# Changing a nanobody against a SnoaL-like protein

The target was a SnoaL-like domain-containing protein from Gammaproteobacteria.

Target sequence: MTTSETTIRAYIDAYNAFDIGKMCSLMHDDILFENITGEAVNLRTSGLDEFRQTAEQGKVWFSERLQTIKRIEDAGSHNVVEISYTAIVAVDLPNGLKKGDDLSLEGVSHFYITDGKISILRDFS

Starting nanobody, numbered sequentially: QVQLVESGGGLVQAGGSLRLSCGASGTLSDFFNTGWYRQASGKQRELVASIDMFGKTNYADSVKGRFTISRDNAKNTVYLQMNSLKPEDTAVYYCKATIIVRPPSLHYWGQGTQVTVSS

Backbone model:
């Protein structure tokens, strides 16, 4: 297992454990994070403070969440990580999902890793 | 259930101003991104302006200097101030909000409000 794969798996484990501190410890101080749908950037954060605030807010929607790695592909400049996502809704959502409902979706993340830490993370859905 | 509701559209003369409002029955400050999109007859829906949870804004080139997006978290409302309106600004304007940032993101649209700019 490469150093990059070790970092990616540690990050996903921390995400699944709701451990924002551990997630941040795996990132560079100047981390660039983007959440993308199609061609649209829904949110871009620069630096750990903005990433932490985003990640903390992201915890409130689900009582359980699980990203499962389906595949990690080395694309040279970054790793392409295919995931399946499952979660249990913690609060009623505007789209009609109710507290206790299951959510199951697919996604892709691009991890750019420099010196064993994440420098850019792009989440596609 | 949280719903997004636009208001403030209408008919206005070229050079005039309108202020659009997007309210929610829930808390807009929990949304990672809120924005205004517009769709003119026969065209694709396009981004006009957006504001993120940190207050950072983005504008389409066609509206820079004329339109201003802002958010009032106490009122759970996002505003689009539209000045120096042109006939080409005529469209249905939609509010969009995004929550849940780590895959997946969920996107919510309002019903739209018509803006018509007469020459």
């Amino acid at each position: 297992m490469t150093t990059s794969e070790t970092t990616i798996r540690a990050y996903i484990d921390a995400y699944n454990a709701f451990d924002i501190g551990k997630m941040c410890s795996l990132m560079h101080d100047d981390i660039l994070f983007e959440n993308i749908t199609g061609e649209a950037v829904n949110l871009r954060t620069s630096g750990l403070d903005e990433f932490r605030q985003t990640a903390e807010q992201g915890k409130v929607w689900f009582s359980e969440r699980l990203q499962t790695i389906k595949r990690i592909e080395d694309a040279g400049s970054h790793n392409v990580v295919e995931i399946s996502y499952t979660a249990i809704v913690a609060v009623d959502l505007p789209n009609g999902l109710k507290k206790g409902d299951d959510l199951s979706l697919e996604g892709v993340s691009h991890f750019y890793i420099t010196d064993g830490k994440i420098s850019i993370l792009r989440d596609f859905s | 259930q949280v719903q997004l509701v636009e208001s403030g559209g209408g008919l206005v003369q070229a050079g005039g101003s309108l202020r659009l409002s997007c309210g929610a029955s829930g808390t807009l400050s929990d949304f990672f991104n809120t924005g205004w999109y517009r769709q003119a007859s026969g065209k694709q829906r396009e981004l006009v302006a957006s504001i993120d949870m940190f207050g950072k804004t983005n504008y389409a080139d066609s509206v820079k200097g004329r339109f201003t997006i802002s958010r009032d978290n106490a009122k759970n409302t996002v505003y689009l101030q539209m000045n120096s309106l042109k006939p080409e600004d005529t469209a249905v304007y939609y509010c969009k909000a995004t929550i849940i940032v780590r895959p997946p993101s969920l996107h919510y649209w309002g019903q739209g409000t018509q803006v018509t700019v007469s020459s």

Every structure and binding outcome here was computed, and nothing was measured.

## Step 1: F54Y and V101Q

The binder's Phe54, in CDR2, lay against target Thr45, Glu50 and Gln53, while Val101 in CDR3 grazed target Asn35. It seemed that the pair left predicted affinity lower, so the starting design stayed. Tyr54 hydrogen-bonded to target Glu50 and Thr54, and Gln101 reached target Trp61 and Phe62. Burying polar groups may have cost more than the new bonds repaid.

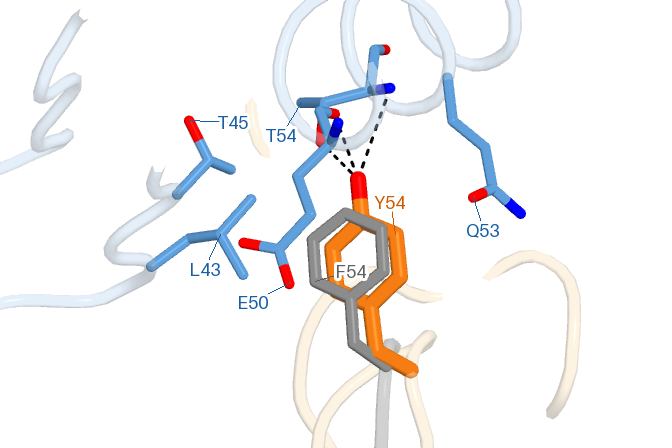
F54Y, old side chain gray and new orange, with target Thr45, Glu50 and Thr54 in blue. Throughout, dashed lines are the polar contacts of just the one model drawn; only those that persist from model to model count as bonds in the text.

## Step 2: D30E and H107Q

Asp30 in CDR1 brushed target Gln57 and Trp61, and His107 in CDR3 skimmed target Thr37 and Asn42. Relative to the best design so far, modelled binding was about the same, and neither change was kept. The longer Glu30 settled against Gln57 and Trp61, with no evident benefit, while Gln107 remained peripheral.

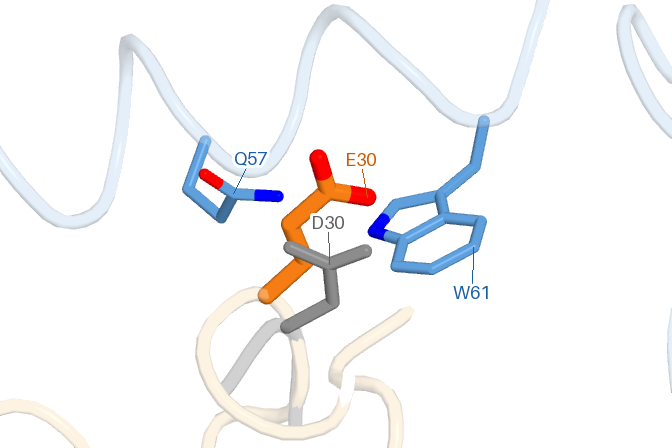
D30E beside target Gln57 and Trp61.

## Step 3: F32N, R102Q, P104K and Y108R

Phe32 in CDR1 touched target Leu43, Thr54 and Gln57. In CDR3, Arg102 formed a salt bridge with target Asp123, Pro104 met target Tyr85 and Leu105, and Tyr108 met target Pro94 and Asn95. The changes made predicted binding stronger, and all were carried forward.

Asn32 hydrogen-bonded to target Gln57, and Gln102 to target Tyr11, Tyr15 and Asp123, while Arg108 still touched Pro94. The backbones of binder Pro103 and Lys104 bonded to target Asn35. Removing a proline may have let the loop settle into this network.

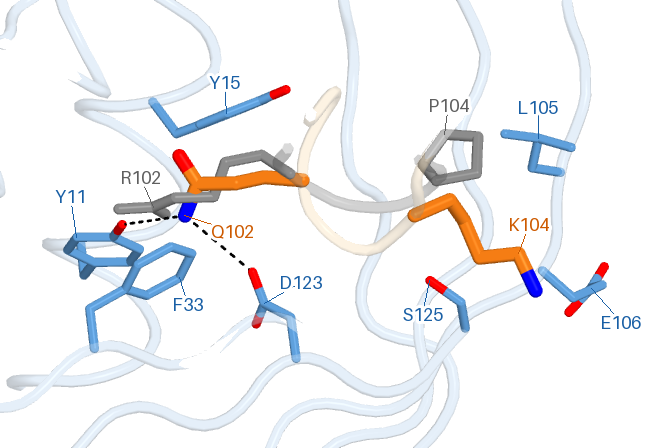
R102Q and P104K with target Tyr11, Tyr15, Leu105 and Asp123.

## Step 4: I99L and L106P

In CDR3, Ile99 rested on target Trp61 and Pro94, and Leu106 on target Asn95. In the predictions, the pair appeared to compromise binding badly, and it was dropped. Leu99 added contacts with target Leu93 and Asn95, but the loop lost Gln102's bond to target Tyr11 and Lys104's to target Asn35. Proline's restricted backbone may have strained it.

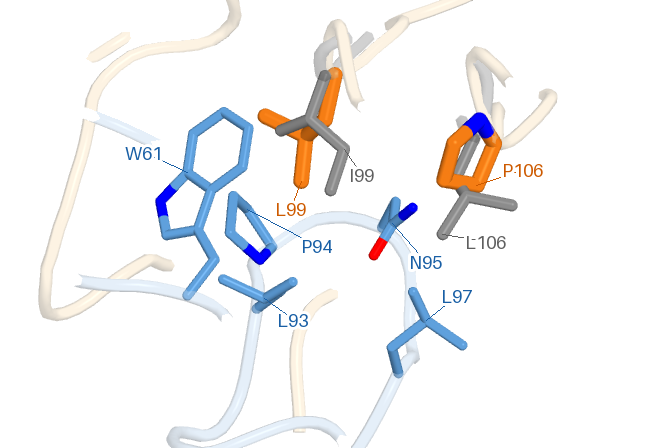
I99L and L106P near target Trp61, Leu93, Pro94 and Asn95.

## Step 5: D52V, I99V and R108V

Asp52 in CDR2 touched target Leu43. Binder Ile99 and Arg108 shared target Pro94, with Ile99 also on target Trp61. The valines seemed to leave computed affinity lower and were discarded. Each kept its predecessor's partners, so the contacts did not explain the decline.

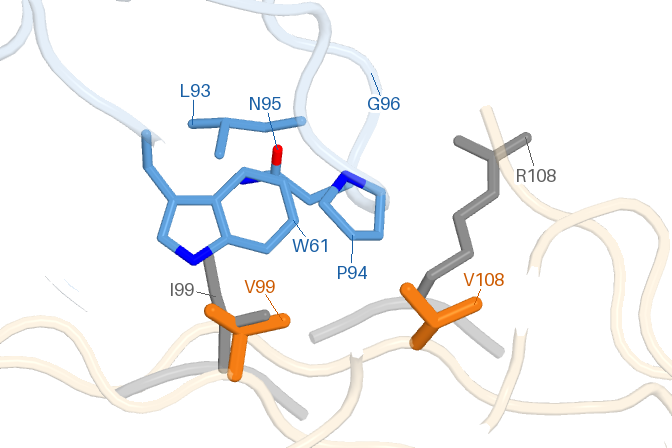
I99V and R108V near target Trp61 and Pro94.

## Step 6: D52Y, Q102L and P103Y

Binder Asp52 met target Leu43, Gln102 bonded to target Tyr11, Tyr15 and Asp123, and Pro103 contacted target Asn35, Tyr85 and Asp123. Against the best design so far, predicted binding deteriorated sharply, and the set was dropped.

The nanobody shifted, with Tyr52 reaching target Val41, Leu102 moving to target Phe62 and Leu103, and Tyr103 bonding to target Gln67 and Ser109. Binder Lys56 lost its salt bridge to target Glu50. The added rings may have been too bulky for the earlier fit.

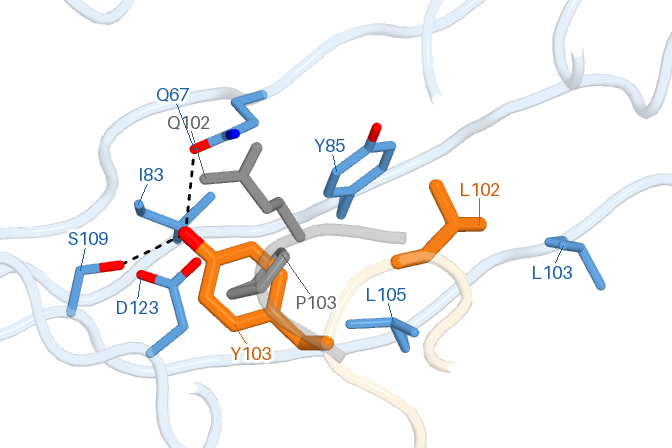
P103Y and Q102L with target Gln67, Tyr85, Leu103 and Ser109.

## Step 7: K56S, I100P, Q102S and K104Q

Lys56 in CDR2 paired with target Glu50. In CDR3, Ile100 touched target Asn35 and Leu43, Gln102 held its hydrogen bonds, and Lys104 lay on target Leu105 and Ser125. These changes made modelled binding much weaker and were not kept.

Pro100 and Gln104 retained the old partners, but Ser56 found no lasting contact, and Ser102 no longer reached target Tyr11 or Phe33. Serine was plausibly too short at both sites.

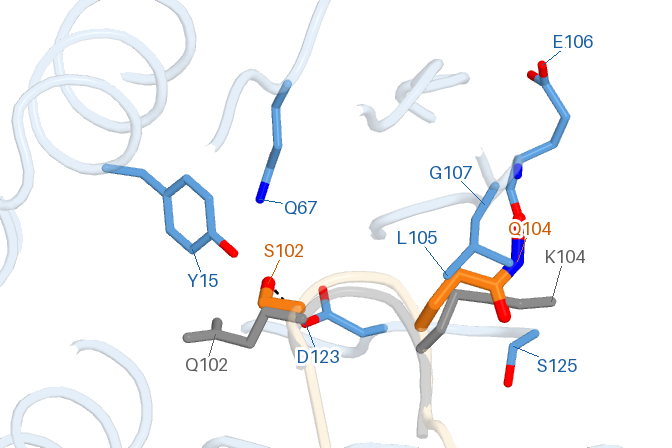
Q102S and K104Q with target Tyr15, Leu105, Glu106 and Asp123.

## Step 8: F54Q and L106T

Binder Phe54 covered target Thr45, Glu50 and Gln53, and binder Leu106 met target Asn95. The pair appeared to damage predicted binding severely and was rejected. No reliable bound arrangement emerged, so the loss of hydrophobic surface was only a possible cause.

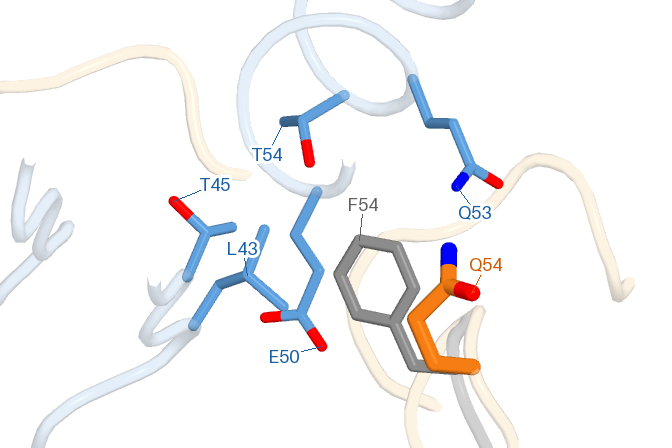
F54Q overlaid on the earlier design's pose, near target Thr45, Glu50 and Gln53.

## Step 9: N33I, I99M and Q102M

Asn33 in CDR1 bonded to the backbone of target Asn42. Binder Ile99 touched target Trp61 and Pro94, and Gln102 bonded to target Tyr11, Tyr15 and Asp123. The trio seemed to leave predicted affinity higher, giving a new best design so far.

Ile33 lay against target Asn42 and Leu43, and Met99 added target Leu93. Met102 kept the backbone bond to Tyr15 and nestled among target Phe33, Phe51, Thr54 and Ala55. That largely nonpolar pocket probably suited a flexible, hydrophobic chain, although no change was tested alone.

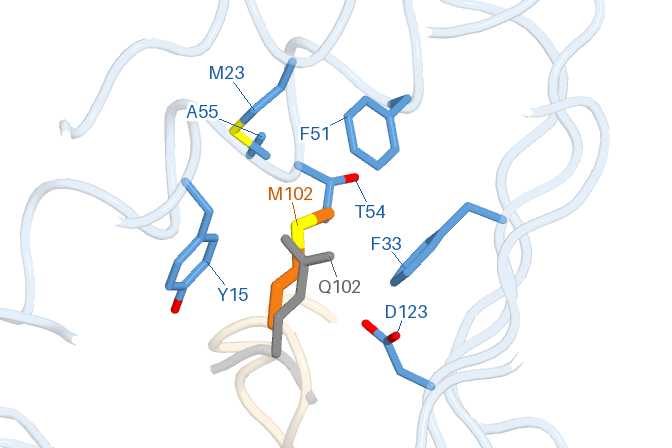
Q102M among target Tyr15, Phe33, Phe51, Thr54 and Ala55.

## Step 10: S29G, K56S and M102P

The backbone of Ser29 in CDR1 bonded to target Gln57, binder Lys56 held target Arg44 and Glu50, and Met102 occupied its pocket. Compared with the best design so far, computed binding deteriorated greatly, and the changes were dropped. The complex could not be modelled with confidence. Proline lacks methionine's reach and backbone NH, which may have compounded the removal of Lys56's charge.

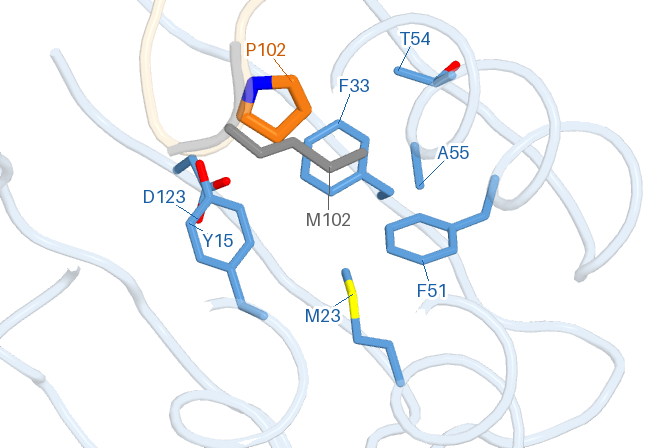
M102P with target Tyr15, Phe33 and Phe51.

## Step 11: D30S, F31D, F54L and S105N

In CDR1, Asp30 contacted target Gln57 and Trp61, and Phe31 touched target Pro94. Binder Phe54 lay over target Thr45, Glu50 and Gln53, and Ser105 in CDR3 bonded to target Ser125. The set made predicted binding far weaker and was discarded.

Leu54 kept its patch and Asn105 added bonds to target Asn35 and Thr37, but Ser30 and Asp31 largely let go, and binder Ser29 and Ile33 lost contacts too. Loosening CDR1 probably outweighed the gains.

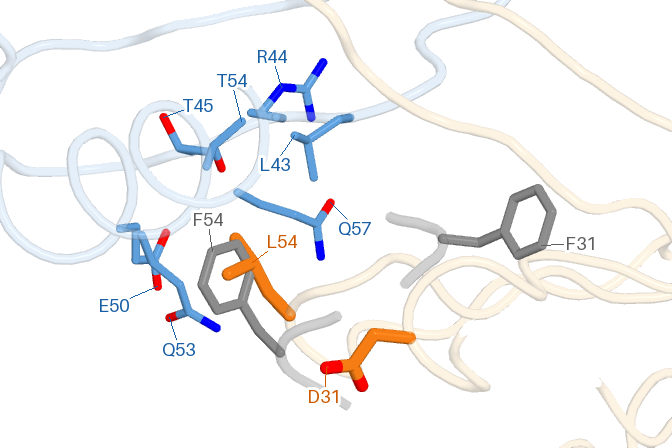
F54L and F31D with target Thr45, Glu50, Gln53 and Gln57.

## Step 12: D30N, F54Y and L106N

The binder's Asp30 met target Gln57 and Trp61, its Phe54 the patch around target Glu50, and its Leu106 target Asn95. In the modelling, these changes appeared to compromise binding heavily, and none was kept. There was no dependable pose to inspect, but as in step 8, making positions 54 and 106 more polar may have hurt.

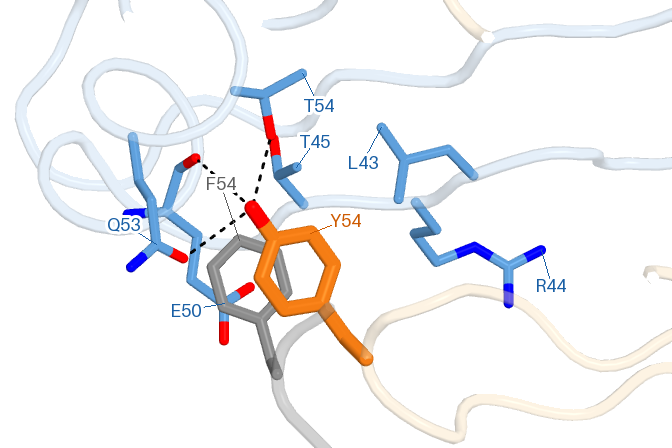
F54Y near target Thr45, Glu50 and Gln53.

## Step 13: V101L and L106I

Binder Val101 touched target Trp61 and Phe62 and bonded through its backbone to target Tyr15, while binder Leu106 met target Asn95. The pair seemed to leave expected affinity higher, and both were carried forward.

Leu101 stayed on the two aromatic rings, and Ile106 spread across target Leu93, Pro94 and Asn95. The binder's framework residue Val2 gained a backbone bond to Pro94. A closer nonpolar fit may have offset lost hydrogen bonds to target Tyr15 and Gln57.

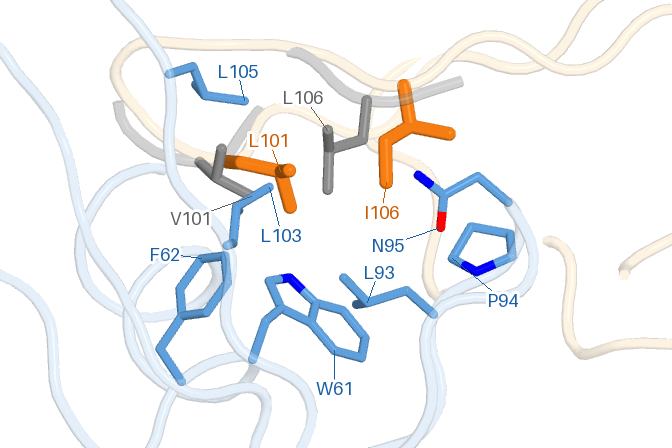
V101L and L106I with target Trp61, Phe62, Leu93, Pro94 and Asn95.

## Step 14: S29R, N32F and T98D

Binder Ser29 and Asn32 now only grazed the target around Gln57, while Thr98 in CDR3 rested on target Asn42. Relative to the best design so far, predicted binding fell steeply, and the set was dropped.

Phe32 reached target Thr54, Gln57 and Trp61, but Arg29 found no stable partner and Asp98 nearly lost Asn42. The binder's N-terminus also lost contacts with target Pro94 and Asn95. The ring or the new charges may have disturbed the seating.

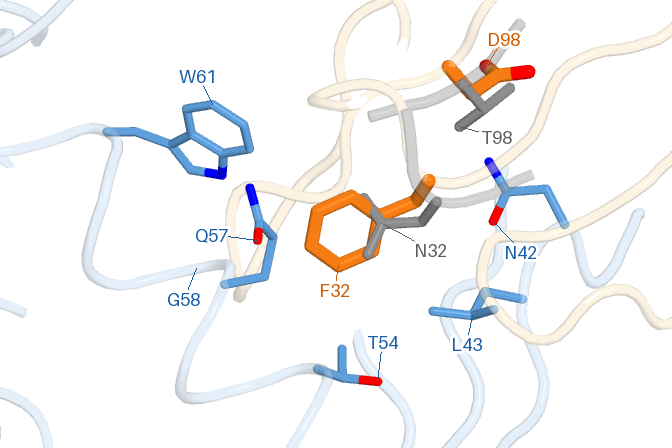
N32F and T98D with target Asn42, Thr54, Gln57 and Trp61.

## Step 15: I100L, S105G and I106P

In CDR3, Ile100 touched target Asn35 and Leu43, Ser105 bonded to target Ser125, and Ile106 covered target Leu93 to Asn95. The changes made computed binding much weaker and were rejected. No trustworthy placement emerged, though adjacent glycine and proline could well have reshaped the loop.

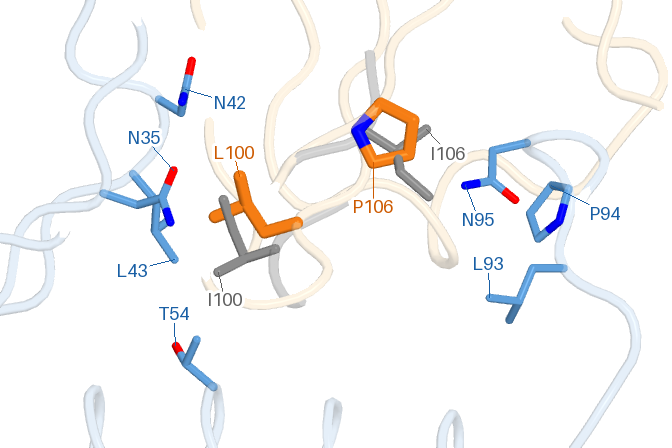
I100L and I106P near target Asn35, Leu43, Pro94 and Asn95.

## The final design and what this target wants

The best design came from step 13 and was predicted to bind far better than the start. It carried F32N, N33I, I99M, V101L, R102M, P104K, L106I and Y108R.

Final sequence: QVQLVESGGGLVQAGGSLRLSCGASGTLSDFNITGWYRQASGKQRELVASIDMFGKTNYADSVKGRFTISRDNAKNTVYLQMNSLKPEDTAVYYCKATMILMPKSIHRWGQGTQVTVSS

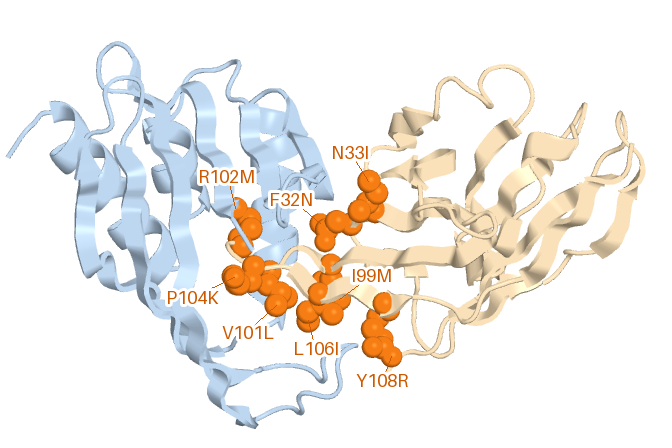
The final complex, target pale blue and binder pale orange, with side chains that differ from the start as orange spheres.

Because changes always came in groups, preferences at single positions are inferences. The predictions favored a largely hydrophobic CDR3. Long, unbranched Met102 reached target Phe33 and Phe51, Met99 and Leu101 flanked target Trp61, Ile100 met target Leu43, and Ile106 covered the target's Leu93 to Asn95 loop. Hydrogen bonds from Pro103 to target Asn35 and from Ser105 to target Ser125 accompanied that packing.

Elsewhere on the binder, the predictions favored keeping aromatic Phe54 and positive Lys56 beside target Glu50, an acidic residue at 30 near target Gln57, and Phe31 on target Pro94. They disfavored sets that put new prolines in CDR3, polar side chains at 54 or 106, serine at 56, or bulky rings at 52 and 103. Extra hydrogen bonds alone were a poor guide to predicted affinity.